User: The target is TusB, a sulfurtransferase complex subunit from Methylococcales: MGVLHLVSRSPGESLALAQCLERAGASDAVLLLEGGVYAAIKDSVLAPKLAGSMQCVTIHALAPDLRARGIAAEEVIAGVVLIEYEGFVELSILHNPIISWS

The starting antibody Fv is: VH: EVKLDETGGGLVQPGRPMKLSCVASGFGFRSRYMNWVRQSPEKGLEWVAQIETDFYDYETYYSDSVKGRFTISRDDSKSSVYLQMNNLRAEDMGIYYCTSHPYPFDYWGQGTLVTVSA VL: DVVMTQTPLSLPVSLGDQASISCRSSQSLVDENGINQLHWYLQKPGQSPKLLIYKASIRFSGVPDRFSGSGSGTDFTLKISRVEAEDLGVYFCSQTVNNTITFGGGTKLEIK

In silico complex, binder last:
């Protein structure tokens, strides 16, 4: 329905996710990928803001990137939707435009 | 086009087993938690079982009404979900739907009818 | 178990009317993130249920904007601003906040 927001940098490296969450609207989707998947961890500096945003947007994280970084399922914030590459393709078909934040 | 195609329903005697299958296409199946939900005139819609993705080690959850009798499983290589139903009872009768998450029950099949009759 | 109670059981309307359907839960549906895990479905005759609204207020893809959801905690409402013939059927609410997922008993939207 809405915009697909791609966030590839961790909160410790960039303001990308914080800026994204300020602008994401209802029915938008956020996908955390590459280093951005660190924002999905329960101890992340943005964990409270991420959790609060879930009322309006669905937060996704790319499972291959979590695996590559050794992040276990129990470390991930409840409510973050973990997707594989085919789920990423699905999101990119269902949303327009697609905006990258870095 | 999203499609969930349930098969395996039919007439079964009480106490006997039955296995349902669901084949999915047109969406990111491996990224989806999958469920069975049943519907009867007496009880309406009833969640039956859920199976999680590979990332969550395919963990399974069951409603109290079916625990110990039913087993949900999936085969990601075939984009398929299964429901093994043992020791079927009259109260298990209904239309069984295969459904997906993470948008709660966002895709539903057309259902397969399970009739339990002596 | 979380009990989901819908009212009314039947809602006769004229086309173009506003319709309002209530869903109440025996326990709070607010999850650990502060999100209301309450969802609405429409089942048209001879069809499977279709998702309309999730997390109390978010319309699913392709759902017309005449549908809106509101509420929090234990008390939720689905509104249809201008009922059309394609909106007729049975509306269900459900919760996904606890280990056991439960559905309401349904509200039939029908023509007067």
């Amino acid at each position: 329905m809405g915009v697909l927001h791609l966030v590839s940098r961790s909160p410790g490296e960039s303001l990308a996710l914080a800026q994204c969450l300020e602008r994401a609207g209802a029915s938008d989707a956020v996908l955390l990928l590459e280093g951005g998947v660190y924002a999905a961890i329960k101890d992340s500096v943005l964990a409270p803001k991420l959790a609060g945003s879930m009322q309006c947007v669905t937060i996704h994280a790319l499972a291959p990137d979590l695996r590559a970084r050794g992040i276990a399922a129990e470390e991930v914030i409840a409510g973050v939707v973990l997707i594989e590459y085919e789920g990423f393709v699905e999101l990119s078909i269902l949303h327009n435009p697609i905006i990258s934040w870095s | 086009e999203v499609k969930l195609d349930e098969t395996g329903g039919g007439l079964v005697q009480p106490g006997r087993p039955m296995k349902l299958s669901c084949v999915a296409s047109g969406f990111g199946f491996r990224s989806r938690y999958m469920n069975w939900v049943r519907q009867s005139p007496e009880k309406g819609l009833e969640w039956v079982a859920q199976i999680e993705t590979d990332f969550y080690d395919y963990e399974t959850y069951y409603s109290d009404s079916v625990k110990g009798r039913f087993t949900i499983s999936r085969d990601d290589s075939k984009s398929s979900v299964y429901l093994q139903m043992n020791n079927l009872r009259a109260e298990d009768m209904g239309i069984y739907y295969c459904t997906s998450h993470p948008y709660p029950f966002d895709y539903w099949g057309q259902g397969t009818l399970v009739t339990v009759s002596a | 178990d979380v009990v989901m109670t819908q009212t009314p059981l039947s809602l006769p309307v004229s086309l173009g009317d506003q319709a309002s359907i209530s869903c109440r839960s025996s326990q709070s549906l607010v999850d650990e993130n502060g999100i209301n895990q309450l969802h609405w479905y429409l089942q048209k005759p001879g069809q499977s249920p279709k998702l309309l609204i999730y997390k109390a207020s978010i319309r699913f893809s392709g759902v017309p904007d005449r549908f809106s959801g509101s509420g929090s905690g234990t008390d939720f409402t689905l509104k249809i601003s201008r009922v059309e013939a394609e909106d007729l059927g049975v509306y269900f609410c459900s919760q996904t906040v606890n280990n056991t997922i439960t559905f309401g008993g349904g509200t039939k939207l029908e023509i007067k």

Where do they meet?

Expert: The heavy chain covers the target's strand residues V81 to I83 and reaches R67, E86 and E90 on its helices. The light chain meets A51, M54, Q55 and A78. Numbering is sequential along each chain. All structures and binding effects here are computed, not measured. Each step is compared with the baseline, the best design so far.

User: Heavy-chain P102 rests on the target's V81. Light-chain N33 touches A51 and hydrogen-bonds to A78's backbone, while light-chain I35 lies against M54 and Q55. Would you expect P102->G, N33->L and I35->L together to destabilise the complex?

Expert: Yes, severe destabilisation is predicted. No reliable binding arrangement emerges, so the new contacts are unknown. Leucine cannot make asparagine's side-chain hydrogen bonds, but no single swap can be blamed.

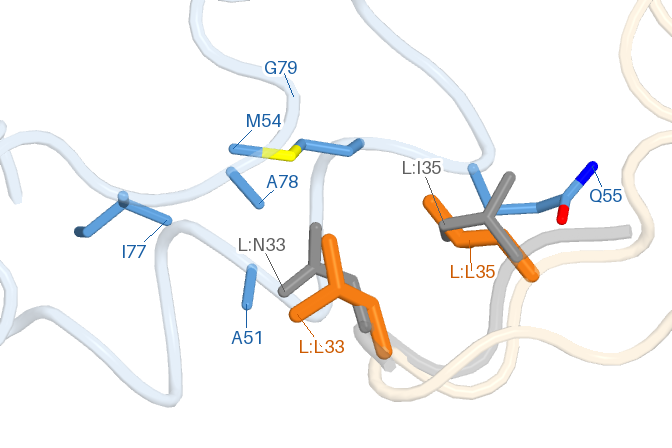
Light-chain N33->L and I35->L, overlaid on the earlier pose near target A51, M54 and A78, with old side chains gray, new ones orange and target residues blue. These views use one predicted model apiece and draw its polar contacts as dashes; a bond that most other predictions lack is treated as absent in the text.

User: Light-chain I58, in CDR-L2, grazes the target's Q55 and C56. Does I58->N strengthen the modelled hold?

Expert: Yes, predicted binding strengthens, and this becomes the baseline. Asparagine hydrogen-bonds to Q55's backbone, probably making better use of a polar spot than isoleucine does. Heavy-chain P102 meanwhile loses contact with V81.

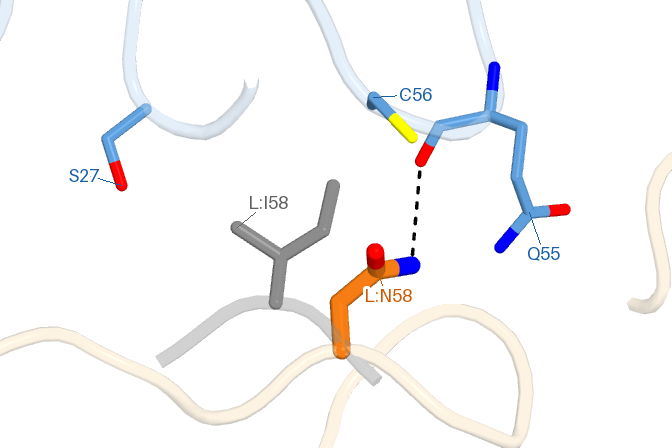
Light-chain I58->N beside target Q55 and C56.

User: Heavy-chain Y56 lies against the target's A73 and L82, heavy-chain Y103 against T58, and light-chain framework Y54 brushes C56. Is combining Y56->S, Y103->L and Y54->L a downgrade?

Expert: No, it is predicted to be essentially a lateral move, so the baseline stays. S56 only skims A73, L103 skims T58, and L54 has no lasting contact. These rings seem to contribute little, though opposing effects could cancel.

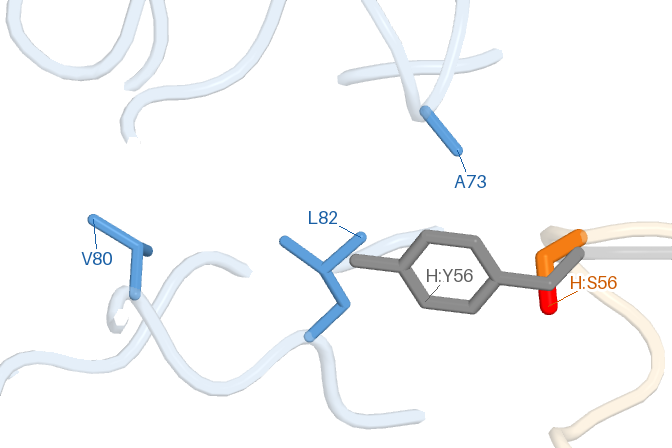
Heavy-chain Y56->S near target A73, V80 and L82.

User: Light-chain L29, in CDR-L1, makes no consistent target contact. Would you expect L29->V to destabilise the complex?

Expert: No, predicted stability stays about the same, and leucine is kept. Valine also stays clear of the target, and presumably supports the loop similarly.

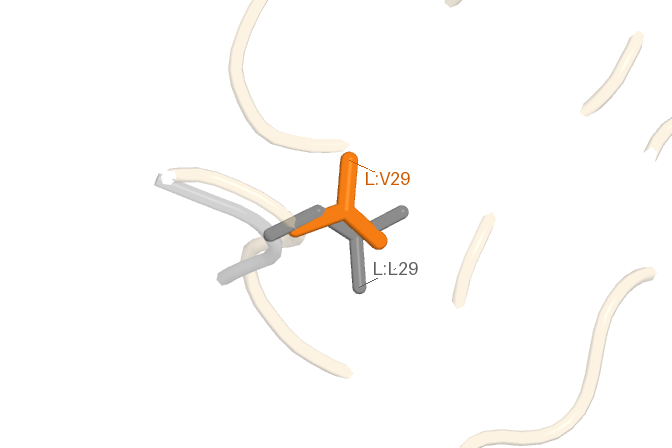
Light-chain L29->V, with no target residue near enough to draw.

User: Heavy-chain G28 makes a backbone hydrogen bond to the target's E90. Do G28->A, heavy-chain Y103->P at T58, and light-chain I35->V at M54 and Q55 together tighten the modelled hold?

Expert: No, predicted binding gets much weaker, with no trustworthy placement of the antibody. Proline may distort CDR-H3, and valine may leave a gap, but their effects cannot be separated.

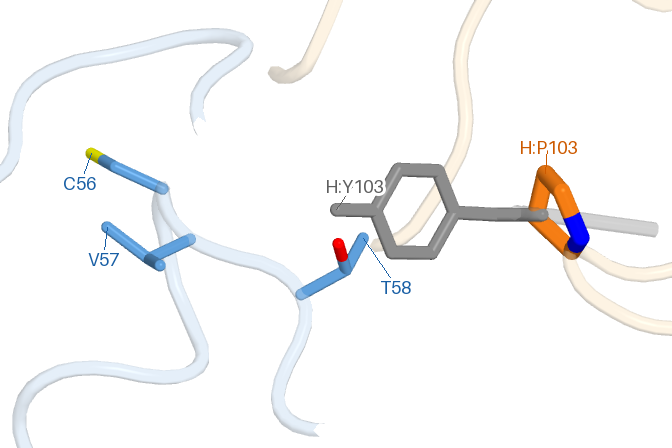
Heavy-chain Y103->P, overlaid on the earlier pose near target C56, V57 and T58.

User: In the heavy chain, S31 touches the target's I83 and hydrogen-bonds to E84's backbone, P102 is now out of contact, and F105 lies against E90 and L94. Should S31->D with P102->L and F105->R count as a downgrade?

Expert: No, it is a predicted upgrade and the new baseline. D31 keeps serine's contacts, though it sits near the like-charged E90. L102 reaches V81. R105 forms a salt bridge with E90, hydrogen-bonds to H60, and touches M1 and L94.

Elsewhere, light-chain N33 gains contact with M54 and light-chain N58 adds a hydrogen bond to Q55, while heavy-chain D54 loses its salt bridge with R67. Better charge pairing and nonpolar packing may both help, but the credit belongs to the set.

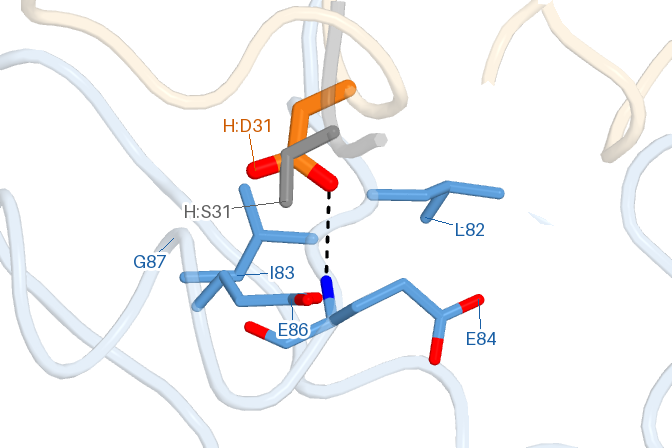
Heavy-chain S31->D near target I83, E84 and E86.

User: Take heavy-chain R105, with its links to E90, H60, M1 and L94. Would you expect R105->Q to destabilise the complex?

Expert: Yes, the complex is predicted to be less stable. Glutamine only brushes the target's L94 and H95. Shorter and neutral, it apparently cannot replace arginine's reach and salt bridge.

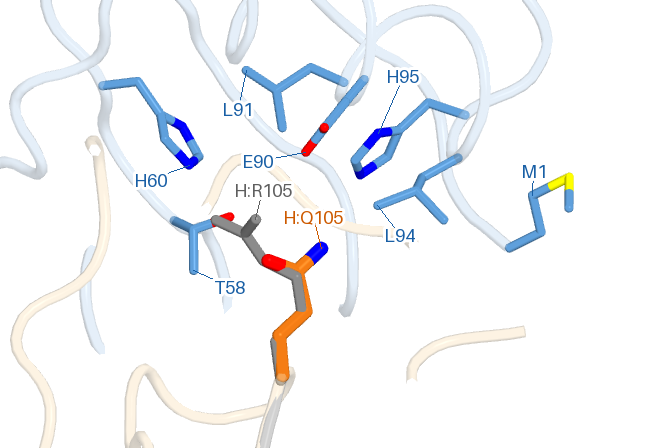
Heavy-chain R105->Q near target H60, E90, L94 and H95.

User: Does heavy-chain R105->D, facing the same residues, strengthen the modelled hold?

Expert: No, predicted binding weakens. Aspartate keeps no stable target contact. Light-chain N33 loses M54, although heavy-chain D31 is no longer close to E90. Both replacements suggest that a long, positive side chain suits this position, so arginine stays.

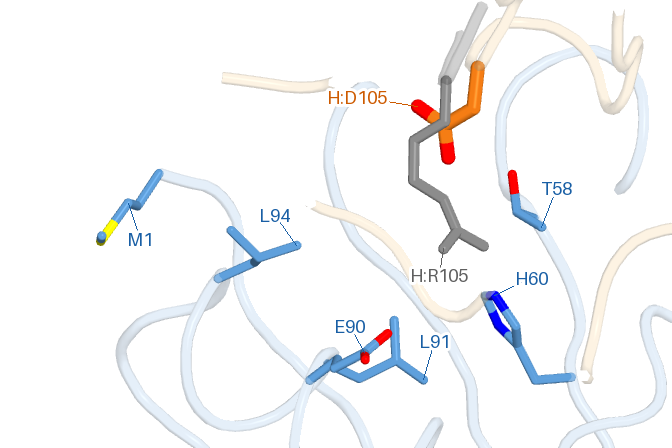
Heavy-chain R105->D near target H60, E90 and L94.

User: Light-chain E32, in CDR-L1, rests on the target's A78. Is E32->W a downgrade?

Expert: Yes, a large predicted downgrade, with no dependable pose. Tryptophan may be too bulky beside this target loop, or the lost charge may matter; there are no contacts to settle it.

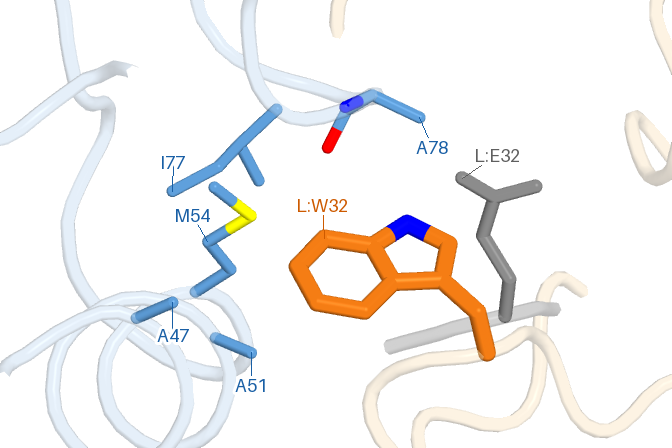
Light-chain E32->W, overlaid on the earlier pose near target A51, I77 and A78.

User: Light-chain K55 hydrogen-bonds to the backbone of the target's M54, lies against Q55, and bonds to Q55 through its own backbone. Would you expect K55->E to destabilise the complex?

Expert: Yes, strongly, according to the prediction, and the binding arrangement becomes uncertain. Lysine probably donates a hydrogen bond to a backbone carbonyl near the helix end, where a negative glutamate would be unwelcome.

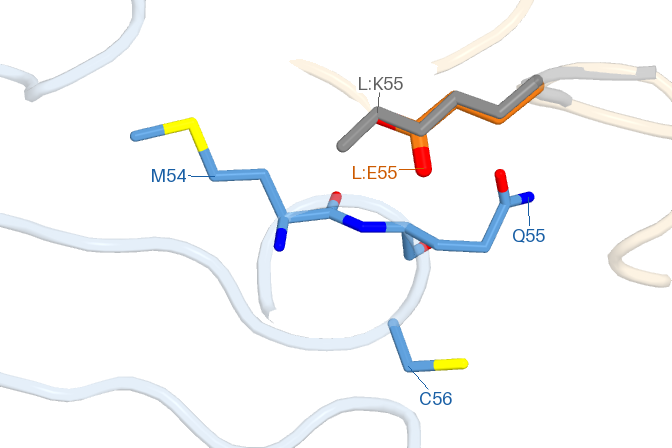
Light-chain K55->E, overlaid on the earlier pose near target M54, Q55 and C56.

User: Light-chain N33 now touches the target's A51 and M54 and hydrogen-bonds to A78's backbone. Does N33->Y improve the modelled hold?

Expert: No, predicted binding gets far weaker. Tyrosine touches A51, I77 and A78 and retains the hydrogen bond, but loses M54. Light-chain E32 also loses A78, and heavy-chain R105 loses its salt bridge with E90. The ring may be nudging the whole antibody out of position.

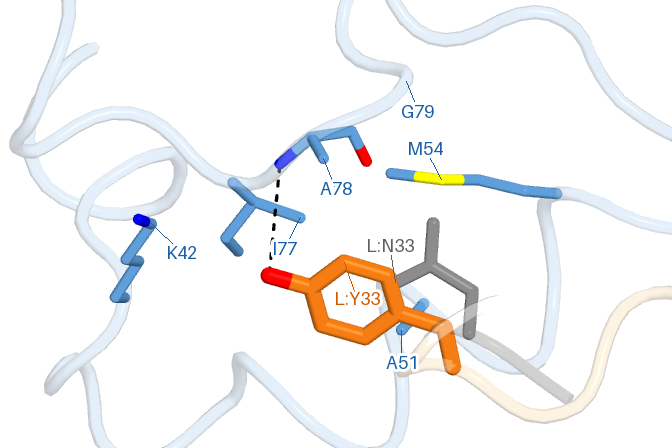
Light-chain N33->Y among target A51, M54, I77 and A78.

User: Heavy-chain G28, in CDR-H1, has just its backbone hydrogen bond to the target's E90. Is G28->A alone a downgrade?

Expert: No, it is a predicted upgrade and becomes the baseline. Alanine keeps that bond and adds contact with E86, although heavy-chain R105 loses its bond to H60. The methyl group probably fills a small space and may steady the loop. This points to Y103->P or I35->V as the trouble in the earlier combination, though the baseline differed then.

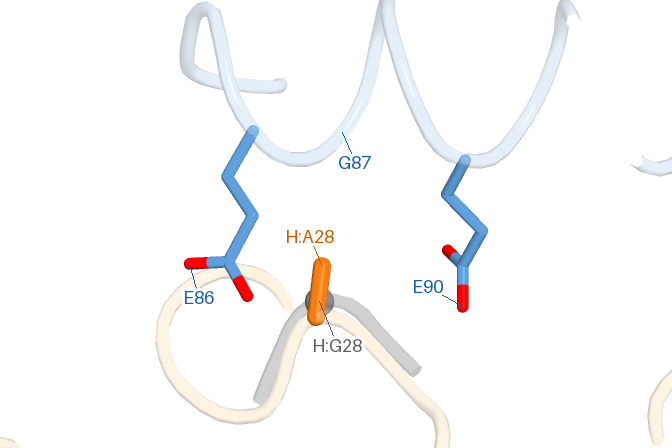
Heavy-chain G28->A beside target E86, G87 and E90.

User: Light-chain N33 still meets the target's A51, M54 and A78 backbone. Would you expect N33->F to destabilise the complex?

Expert: Yes, the predicted loss is large. Phenylalanine spreads over A51, M54, I77, A78 and G79 but makes no hydrogen bond. Light-chain E32 again loses A78, while heavy-chain R105 regains H60. Since tyrosine keeps the hydrogen bond and also fares badly, bulk is the likelier shared problem.

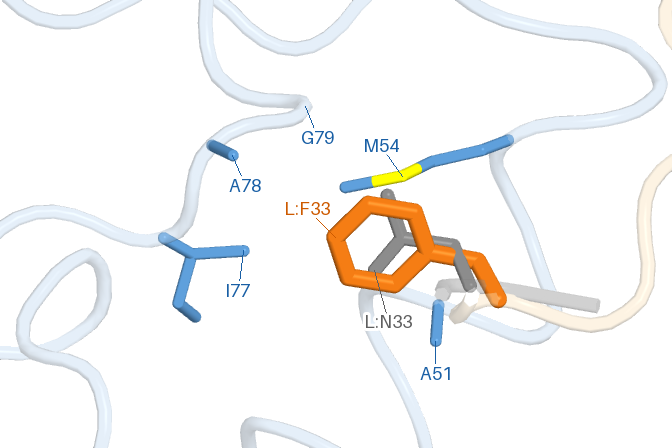
Light-chain N33->F among target A51, M54, I77, A78 and G79.

User: Heavy-chain F55, in CDR-H2, sits against the target's A63, L82 and E84. Does F55->M strengthen the modelled hold?

Expert: No, predicted binding stays roughly where it is, so phenylalanine remains. Methionine keeps A63 and L82 but loses E84, suggesting that this patch needs nonpolar cover more than a ring.

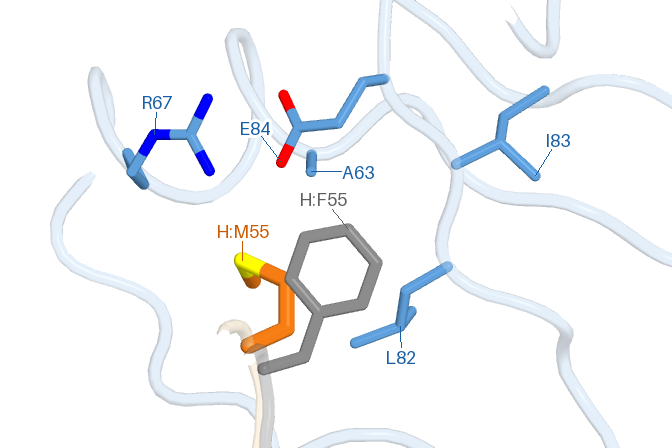
Heavy-chain F55->M near target A63, L82 and E84.

User: Heavy-chain A28 meets the target's E86 and E90, heavy-chain D31 meets I83 and E84's backbone, and light-chain N33 meets A51, M54 and A78. Are A28->Y, D31->E and N33->L together a downgrade?

Expert: Yes, a steep predicted downgrade, with no convincing bound structure. The larger side chains could crowd CDR-H1, and N33->L also appears in an earlier poor combination, but no swap is isolated.

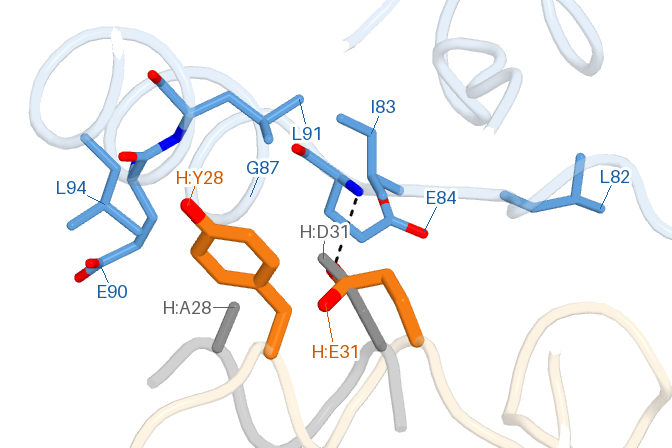
Heavy-chain D31->E and A28->Y, overlaid on the earlier pose near target I83, E84 and E90.

User: Which design comes out best?

Expert: The one carrying heavy-chain G28->A, S31->D, P102->L and F105->R with light-chain I58->N. It is predicted to be far better than the start, with a confidently modelled interface: VH: EVKLDETGGGLVQPGRPMKLSCVASGFAFRDRYMNWVRQSPEKGLEWVAQIETDFYDYETYYSDSVKGRFTISRDDSKSSVYLQMNNLRAEDMGIYYCTSHLYPRDYWGQGTLVTVSA VL: DVVMTQTPLSLPVSLGDQASISCRSSQSLVDENGINQLHWYLQKPGQSPKLLIYKASNRFSGVPDRFSGSGSGTDFTLKISRVEAEDLGVYFCSQTVNNTITFGGGTKLEIK

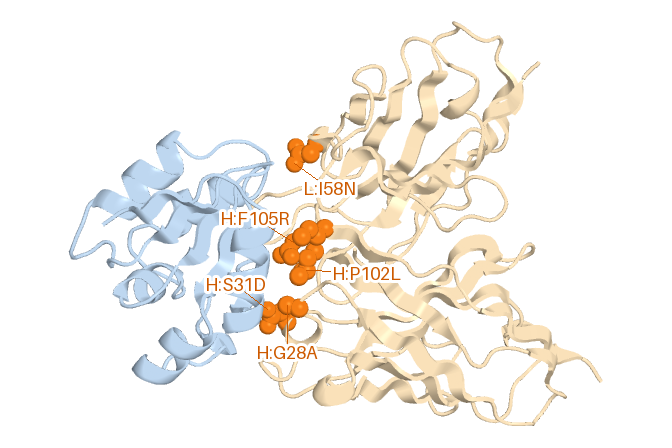
The final complex, with the target pale blue, the binder pale orange and side chains that differ from the start as orange spheres.

User: What does this target want from a binder?

Expert: On the heavy chain, the predictions favor a long, positive side chain at 105 to pair with the target's E90, and a small alanine at 28 against E86. Position 55 takes either phenylalanine or methionine over A63 and L82. L102 on V81 and D31 at E84's backbone belong to the best design, though neither is tested alone. R30 also forms a salt bridge with E84 there.

On the light chain, they favor hydrogen bonds to the target's backbone: compact N33 to A78, positive K55 to M54, and polar N58 to Q55. E32 and I35 pack alongside, although I35 is only ever changed in combinations.

The predictions argue against large rings at light-chain 32 and 33, glutamate at light-chain 55, and glutamine or aspartate at heavy-chain 105. Touching more of the target appears to be no help when the added bulk disturbs neighbouring contacts.